Researcher: The target is a tail assembly chaperone, and the site mixes greasy helical surface with charged side chains and a polar loop. How can a nanobody cover the hydrocarbon without stranding the charges?

Target: MATRTATSKSPAAQAPDDKPFDFNLDAVKAEVESTPFRVHWNGRRFTFKHMQDLDSWELLAAADSGEANAVMGSLRLALGDEWEEFRKVPMPQYKLMPLFKAYQAHCGMDSGESSASSDS

Starting nanobody: QVQLQESGGGLVQAGGSLRLSCAASGSSFSLNNLGWYRQAPGKQRELLASITNTDITNYADSVKDRFTISRDNAKNTVYLQINSLKPEDTAVYYCNSAFNIGGLIIGQYWGQGTQVTVSS

Folding the sequences together gives this model.
């Protein structure tokens, strides 16, 4: 009978796995350092996480309900604990689109990755 | 949901020019990356030109001196000016719109296409 070893009170730290693998996802790094996007709104500064750091699963789940929901979901994820304070005042449509466009631009969405190099 | 409609195709003599238009309906046009593609019978669809949501343009080598992409966000329209047309430019031309958050494509849409026929 194998004896189960209970390791109580261990920190959450875990030893690296040394088994073979075909792809090391943990070694993949962003090409540039993620700088936060800082927005002045309603008299104070709010800090958005860089878009490349947002949880892809949460974004895709939000997108199942449409692009508008994906936009709102991305703002919620980006602001984290500041989200509730950010949404306290109404956001007019004429401010939302420029905000999101500025956020995309800060994160480098247009850094040339849309080149014609995708021909067959 | 975004709907795209191309127009401006037709029959033109070699050496001539056409201006293709693609009108979009739906929200978020100014946030989208836009592109023009073409497909001749029996050939793969090829990317000709793209323009990002921050107006960075890219062109396929085969067309870069003859084609110009532009966008008018106020009219929700992307254009392709196609000059010095050759019989080999004969194809169906498609516009494409993609909404990205970070590196993720949240939505991608295609028009129905417009026929361009270049006579010798």
């Amino acid at each position: 009978m194998a004896t189960r070893t209970a390791t109580s009170k261990s920190p959450a730290a875990q030893a690296p796995d040394d088994k073979p693998f075909d792809f090391n996802l943990d070694a993949v790094k962003a090409e540039v350092e993620s700088t936060p996007f800082r927005v002045h709104w309603n008299g104070r500064r709010f800090t958005f996480k860089h878009m490349q750091d947002l949880d892809s699963w949460e974004l895709l789940a939000a997108a199942d309900s449409g692009e508008a929901n994906a936009v709102m979901g991305s703002l919620r994820l980006a602001l984290g604990d500041e989200w509730e304070e950010f949404r306290k005042v109404p956001m007019p449509q004429y401010k939302l689109m420029p905000l999101f466009k500025a956020y995309q631009a800060h994160c480098g969405m247009d850094s040339g990755e849309s080149s014609a190099s995708s021909d067959s | 949901q975004v709907q795209l409609q191309e127009s401006g195709g037709g029959l033109v003599q070699a050496g001539g020019s056409l201006r293709l238009s693609c009108a979009a309906s739906g929200s978020s046009f100014s946030l989208n990356n836009l592109g023009w593609y073409r497909q001749a019978p029996g050939k793969q669809r090829e990317l000709l030109a793209s323009i990002t949501n921050t107006d960075i343009t890219n062109y396929a080598d085969s067309v870069k001196d003859r084609f110009t992409i532009s966008r008018d966000n106020a009219k929700n329209t992307v254009y392709l000016q196609i000059n010095s047309l050759k019989p080999e430019d004969t194809a169906v031309y498609y516009c494409n719109s993609a909404f990205n958050i970070g590196g993720l494509i949240i939505g991608q849409y295609w028009g129905q296409g417009t026929q361009v026929t270049v006579s010798s």

Modeller: All structures and outcomes here come from computation, not measurement. Numbering runs sequentially along each chain, not by an antibody scheme. Mutations are in the binder, and each design modifies the incumbent, the best so far.

Researcher: What about p.Ile56Tyr in CDR2, with p.Ile106Arg and p.Tyr109Ser in CDR3?

Modeller: The design ranks far lower, with no reliable pose. In the incumbent, Ile56 grazes target Asp110, Ile106 rests on target Ala63, and Tyr109 packs against and hydrogen-bonds to target Glu67. Serine probably cannot reach as far, but the mutations cannot be judged separately.

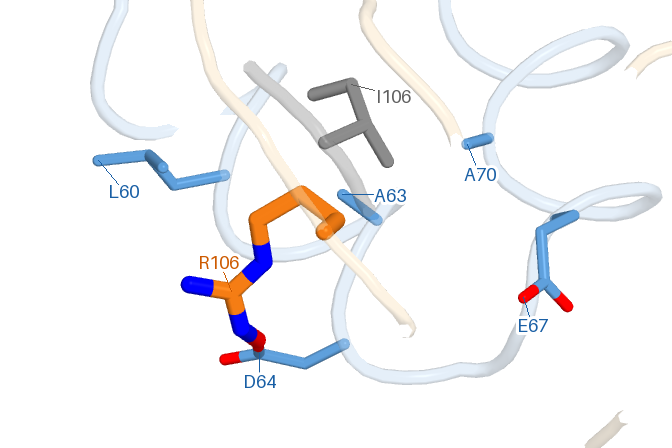
The p.Ile106Arg site near target Ala63, Asp64 and Glu67, with the old side chain gray, the new orange and target residues blue. Throughout, dashed lines are the polar contacts of just the one model drawn; the text counts only contacts that most of the models share.

Researcher: And p.Thr54Ile in CDR2 with p.Gly103Leu in CDR3?

Modeller: Predicted affinity increases, making this the incumbent. As the pose shifts, position 54 trades a hydrogen bond to target Asp110 for packing on target Ala105. Leu103 lies against target Gln52, whereas glycine only brushed target Met109. Added nonpolar contact at either position could explain the gain.

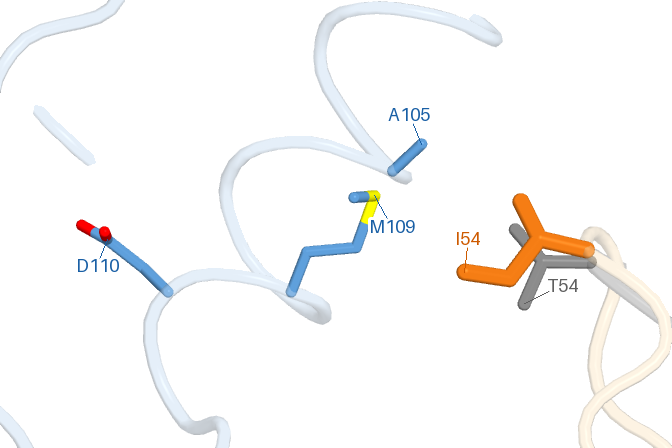
The p.Thr54Ile site beside target Ala105, Met109 and Asp110.

Researcher: What happens with p.Ile54Thr, p.Phe99Leu and p.Ile101Leu?

Modeller: They are predicted to be severely damaging, and no dependable pose emerges. Thr54 merely restores the starting residue, so suspicion falls on CDR3. There Phe99 covers target Glu67, Val71 and Phe100, while Ile101 nestles among target Met51, Leu59, Ala70, Ser74 and Phe100. Shape may matter here as much as hydrophobicity.

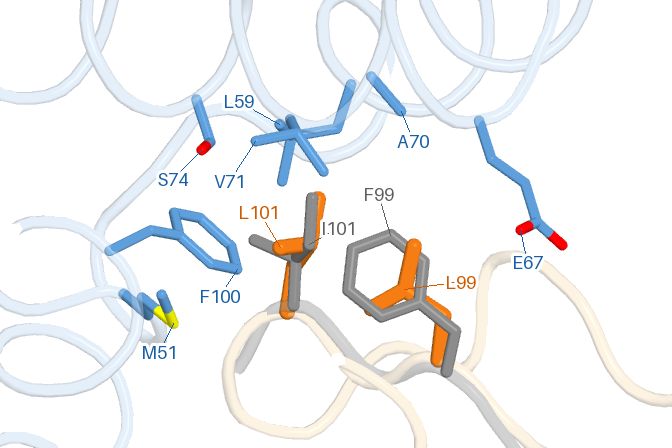
The p.Phe99Leu and p.Ile101Leu sites among target Met51, Leu59, Val71 and Phe100.

Researcher: How about p.Asn53Phe in CDR2 and p.Gln108Asp in CDR3?

Modeller: That ranks lower. Asn53's hydrogen bond to target Gln104 gives way to ring packing on target Lys101, Gln104, Met109 and Asp110. The pose moves: Leu31 loses its backbone bond to target Gln104, and Ile54 leaves target Ala105 for Asp110, perhaps a poor neighbour for hydrocarbon. Neither residue at 108 makes steady contact.

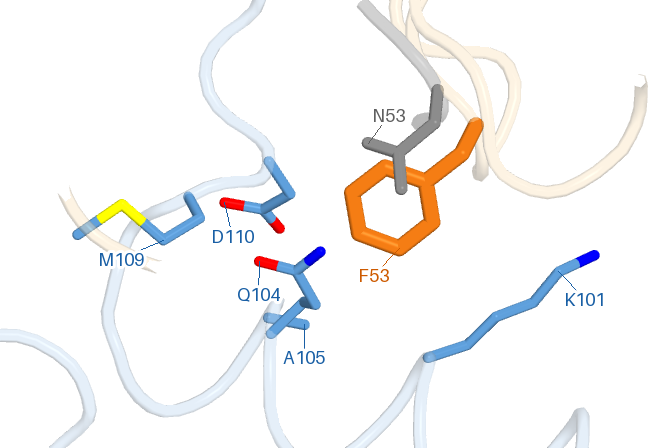
The p.Asn53Phe site beside target Lys101, Gln104, Met109 and Asp110.

Researcher: Suppose CDR3 takes p.Phe99Tyr, p.Gly102Pro and p.Ile106Tyr?

Modeller: These are predicted to impair binding greatly, leaving the pose uncertain. Tyr99 adds a hydroxyl near hydrophobic surface, proline restricts the backbone where glycine skimmed target Met51, and Tyr106 adds bulk where isoleucine met target Ala63 and Glu67. Any could be responsible.

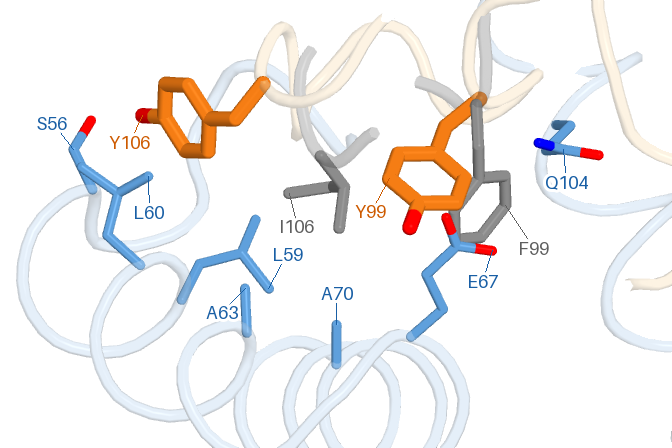
The p.Phe99Tyr and p.Ile106Tyr variant laid onto the earlier pose, near target Leu59, Ala63 and Glu67.

Researcher: And p.Asn33Thr in CDR1 with p.Ile101Phe?

Modeller: Predicted affinity decreases sharply, with no convincing placement. Asn33 had no lasting contact, whereas Ile101 was surrounded by target side chains. A ring too bulky for that space is the likelier cause, though it is not isolated.

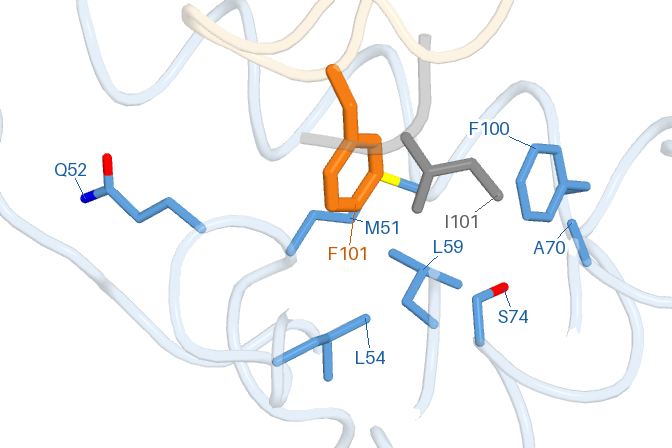
The p.Ile101Phe variant laid onto the earlier pose, among target Met51, Leu59, Ala70 and Phe100.

Researcher: What of p.Ser28Leu and p.Asn32His in CDR1, plus p.Asn100Leu in CDR3?

Modeller: This ranks higher and becomes the incumbent, with a shifted pose. Ser28 hardly reached target Met97; leucine packs on it and on target Glu67 and Ala68. His32 hydrogen-bonds to target Glu67, where asparagine had no steady partner. Position 100 keeps its bond to target Gln104, which uses the binder's backbone. CDR1's new contacts plausibly account for the gain.

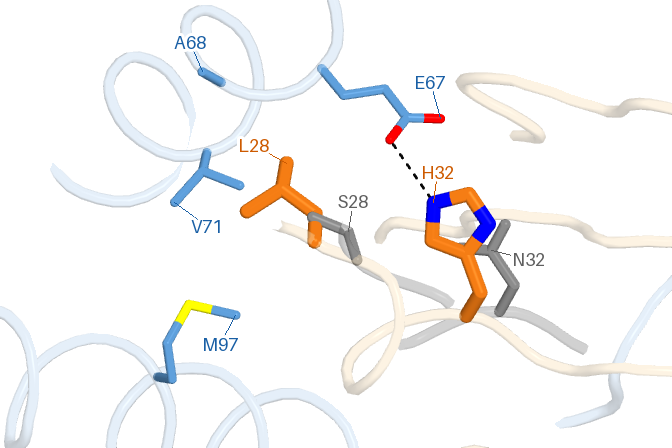
The p.Ser28Leu and p.Asn32His sites facing target Glu67, Ala68 and Met97.

Researcher: Then p.Leu28Phe, p.Leu31Asp and p.Ile54Leu?

Modeller: The combination is predicted to be very damaging. Leu31 packed on target Met97, Phe100 and Lys101 and bonded through its backbone to target Gln104; aspartate retains only glancing contact. A carboxylate probably suits this greasy patch badly, even with lysine nearby. Phe28 also loses target Met97, while Leu54 stays on target Ala105.

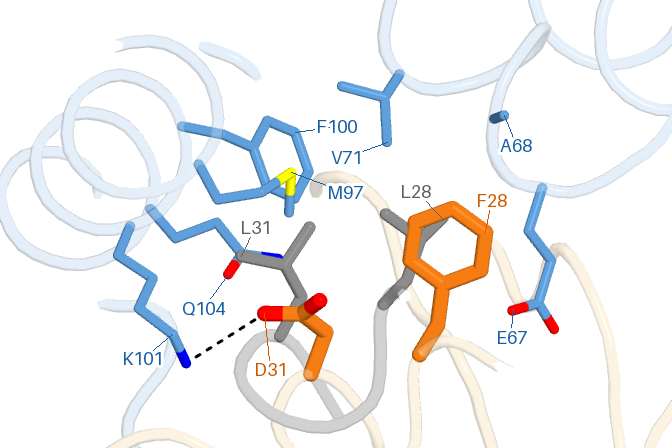
The p.Leu28Phe and p.Leu31Asp sites near target Ala68, Met97, Phe100 and Lys101.

Researcher: Where do p.Asn53Gly and p.Leu103Phe lead?

Modeller: They are predicted to be tolerated, ranking about level, so the incumbent stays. Position 53 swaps its hydrogen bond to target Gln104 for a backbone bond to target Lys101. Phe103 packs on target Gln52 and Met109, where leucine now only grazed Gln52. Leu31's backbone bond and Tyr109's packing disappear, so gains and losses may cancel.

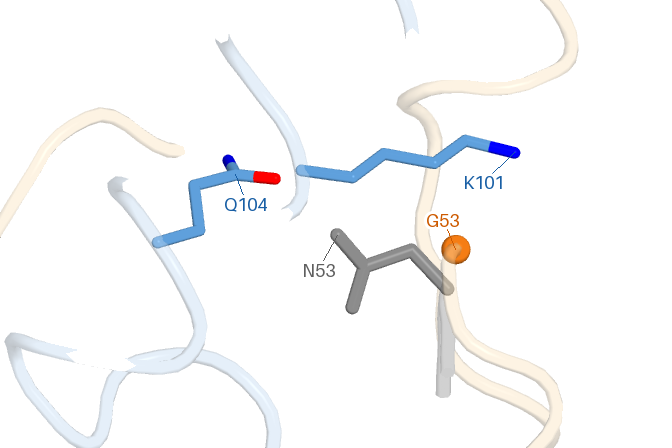
The p.Asn53Gly site beside target Lys101 and Gln104.

Researcher: What follows from p.Asn33Arg, p.Gly102Ser and p.Tyr109Leu?

Modeller: A far lower ranking. Leu109 loses both the packing and the hydrogen bond that tyrosine made with target Glu67, which seems the clearest cost. Arg33, like asparagine, only skims the target's loop, without a salt bridge to Glu113. Ser102 gains packing on target Met51 and Gln52, apparently without compensating.

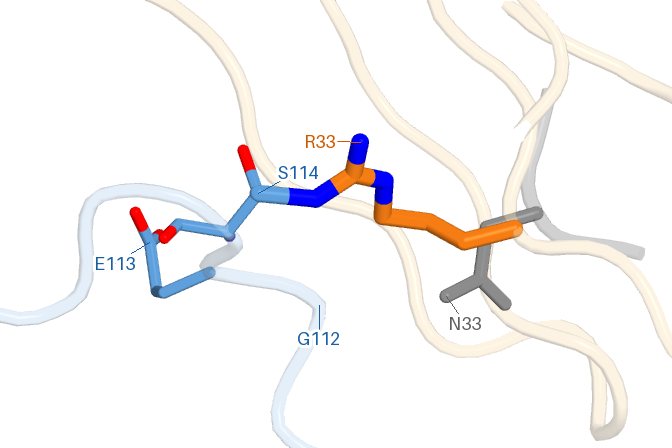
The p.Asn33Arg site near target Gly112, Glu113 and Ser114.

Researcher: And p.Leu31Met, p.Phe99Ala and p.Leu100Tyr?

Modeller: Predicted affinity decreases steeply. Ala99 gives up the ring's hold on target Val71 and Phe100 and scarcely meets Glu67, probably leaving a gap. Met31 contacts target Val71 and Phe100 but abandons Met97, Lys101 and Gln104. Tyr100 preserves the backbone bond to target Gln104.

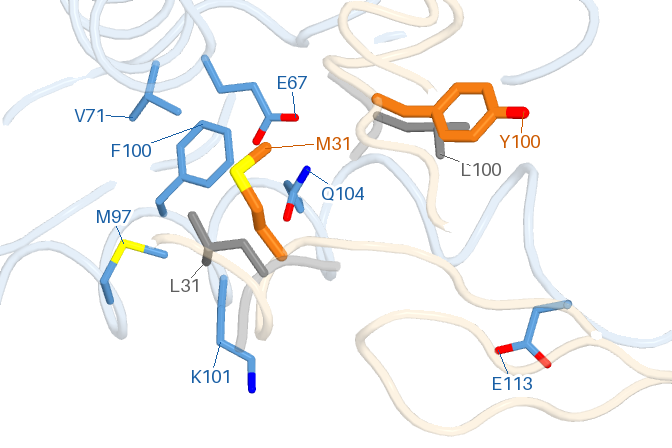
The p.Leu31Met and p.Leu100Tyr sites near target Val71, Phe100 and Gln104.

Researcher: How do p.Leu28Ile, p.Ala98Arg and p.Phe99Glu fare?

Modeller: They rank much lower, without a trustworthy pose. Glu99 would put negative charge beside target Glu67 and hydrophobic Val71 and Phe100, the most obvious mismatch. The effects of reshaping Leu28, on target Ala68 and Met97, or enlarging CDR3's Ala98, which brushed target Ala116, remain unresolved.

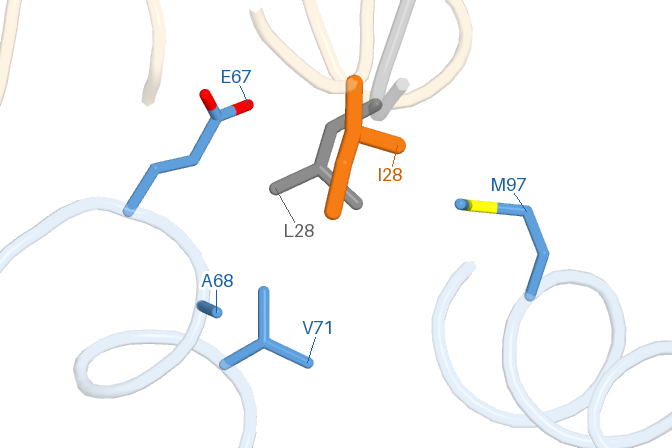
The p.Leu28Ile site beside target Glu67, Ala68 and Met97.

Researcher: What about p.Asn53Phe, p.Ile54Thr and p.Ala98Arg together?

Modeller: They are predicted to be advantageous, giving a new incumbent. Phe53 exchanges asparagine's hydrogen bond for packing across target Lys101, Gln104, Ala105, Met109 and Asp110. Thr54 leaves target Ala105 and hydrogen-bonds to Asp110. In the shifted pose, Asn33 bonds to the backbone of target Met109, and Leu100 packs on that residue.

Phe53 ranked lower alongside Ile54 and Asp108, so context seems to matter: threonine may satisfy the target's aspartate while the ring covers Ala105. Arg98 only grazes target Ser114, leaving its contribution unclear.

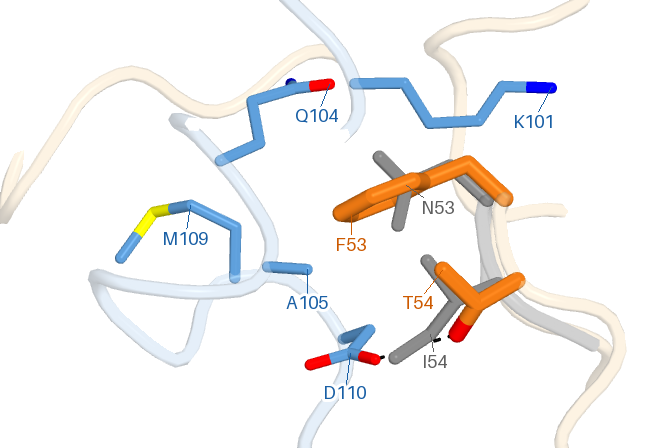
The p.Asn53Phe and p.Ile54Thr sites against target Gln104, Ala105, Met109 and Asp110.

Researcher: And p.His32Lys with p.Phe99Ile?

Modeller: The pair is predicted to impair binding severely. Lys32 turns the hydrogen bond with target Glu67 into a salt bridge, but Ile99 loses target Val71 and Phe100, and Tyr109 lets go of Glu67. The charge pair apparently cannot replace that packing.

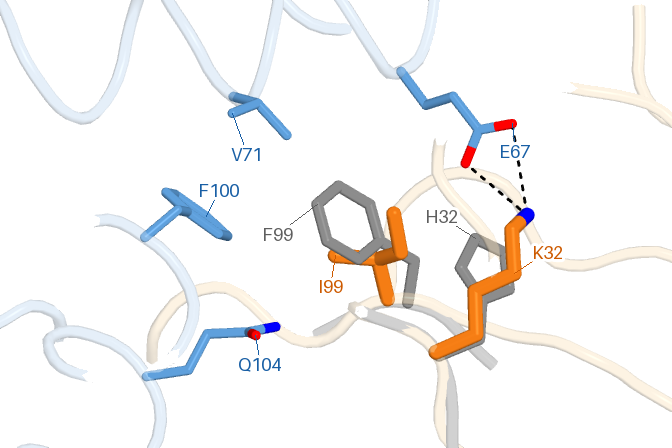
The p.His32Lys and p.Phe99Ile sites near target Glu67, Val71 and Phe100.

Researcher: What do p.Asn33Pro, p.Ser50Asp in CDR2 and p.Leu104Met in CDR3 do?

Modeller: Predicted affinity decreases greatly. Pro33 loses the bond to target Met109's backbone, and Leu31 loses its bond to target Gln104. Asp50 does gain a hydrogen bond to target Ser114, and Met104 adds target Ser56 to leucine's contacts with Leu59 and Leu60. Proline may distort CDR1, though contacts alone hardly explain so large a drop.

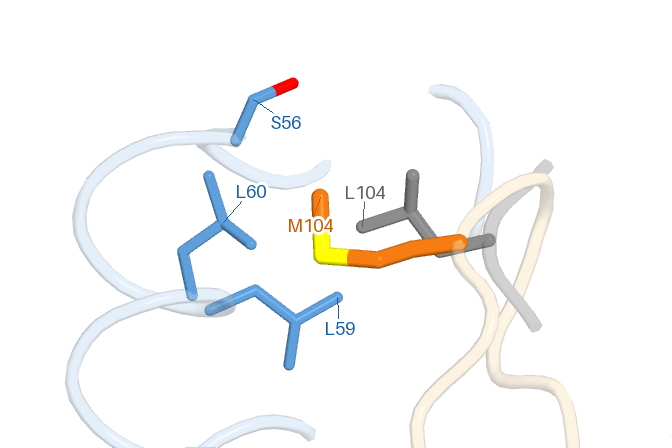
The p.Leu104Met site beside target Ser56, Leu59 and Leu60.

Researcher: How about p.Leu28Met, p.Leu100Pro and p.Gly107His?

Modeller: This ranks lower. Met28 adds target Val71, Pro100 keeps leucine's contacts, and CDR3's His107 packs on target Ala63, Gly66 and Glu67, bonding to Ala63's backbone, where glycine made little contact. However, Ile101 loses target Ser74 and Leu104 loses target Leu59, suggesting that CDR3 sits less snugly.

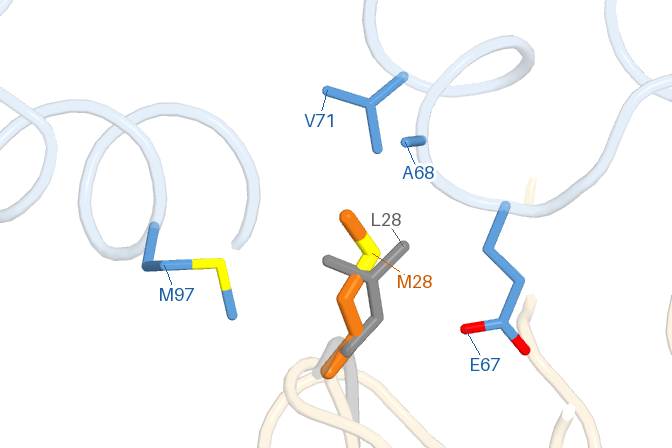
The p.Leu28Met site near target Glu67, Ala68, Val71 and Met97.

Researcher: Which design is best overall?

Modeller: The one carrying p.Ser28Leu, p.Asn32His, p.Asn53Phe, p.Ala98Arg, p.Asn100Leu and p.Gly103Leu, with Thr54 restored. It ranks far higher than the start, with a confidently predicted interface.

Final nanobody: QVQLQESGGGLVQAGGSLRLSCAASGSLFSLHNLGWYRQAPGKQRELLASITFTDITNYADSVKDRFTISRDNAKNTVYLQINSLKPEDTAVYYCNSRFLIGLLIIGQYWGQGTQVTVSS

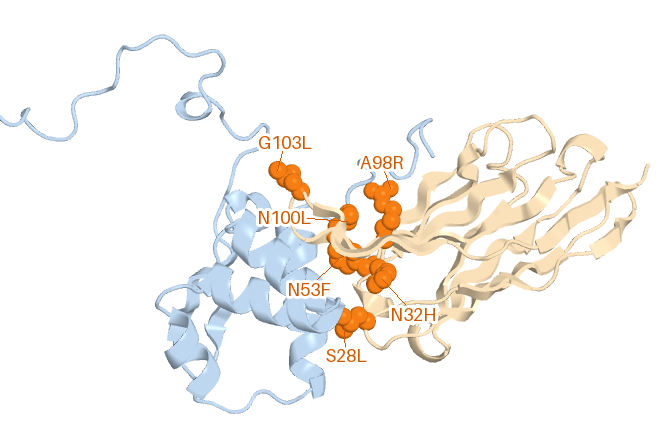
The final complex, with target pale blue, binder pale orange and side chains differing from the start as orange spheres.

Researcher: So what does this target want?

Modeller: The predictions favor closely fitted hydrophobic side chains on the helices: binder Phe99 on target Val71 and Phe100, Ile101 among target Met51, Leu59 and Phe100, Leu28 and Leu31 around target Met97, and Leu104 on target Leu59 and Leu60. The acidic residues are well served by hydrogen-bond donors: binder His32 and Tyr109 for target Glu67, and Thr54, beside aromatic Phe53, for target Asp110. Binder positions 31 and 100 offer backbone bonds to target Gln104.

They disfavor replacing binder Phe99, Ile101 or Tyr109, putting carboxylates on the hydrophobic patch, and introducing prolines into these loops. Every design that did so ranks lower, although each carries other mutations too. Extra contacts seem worthwhile only while the central packing holds.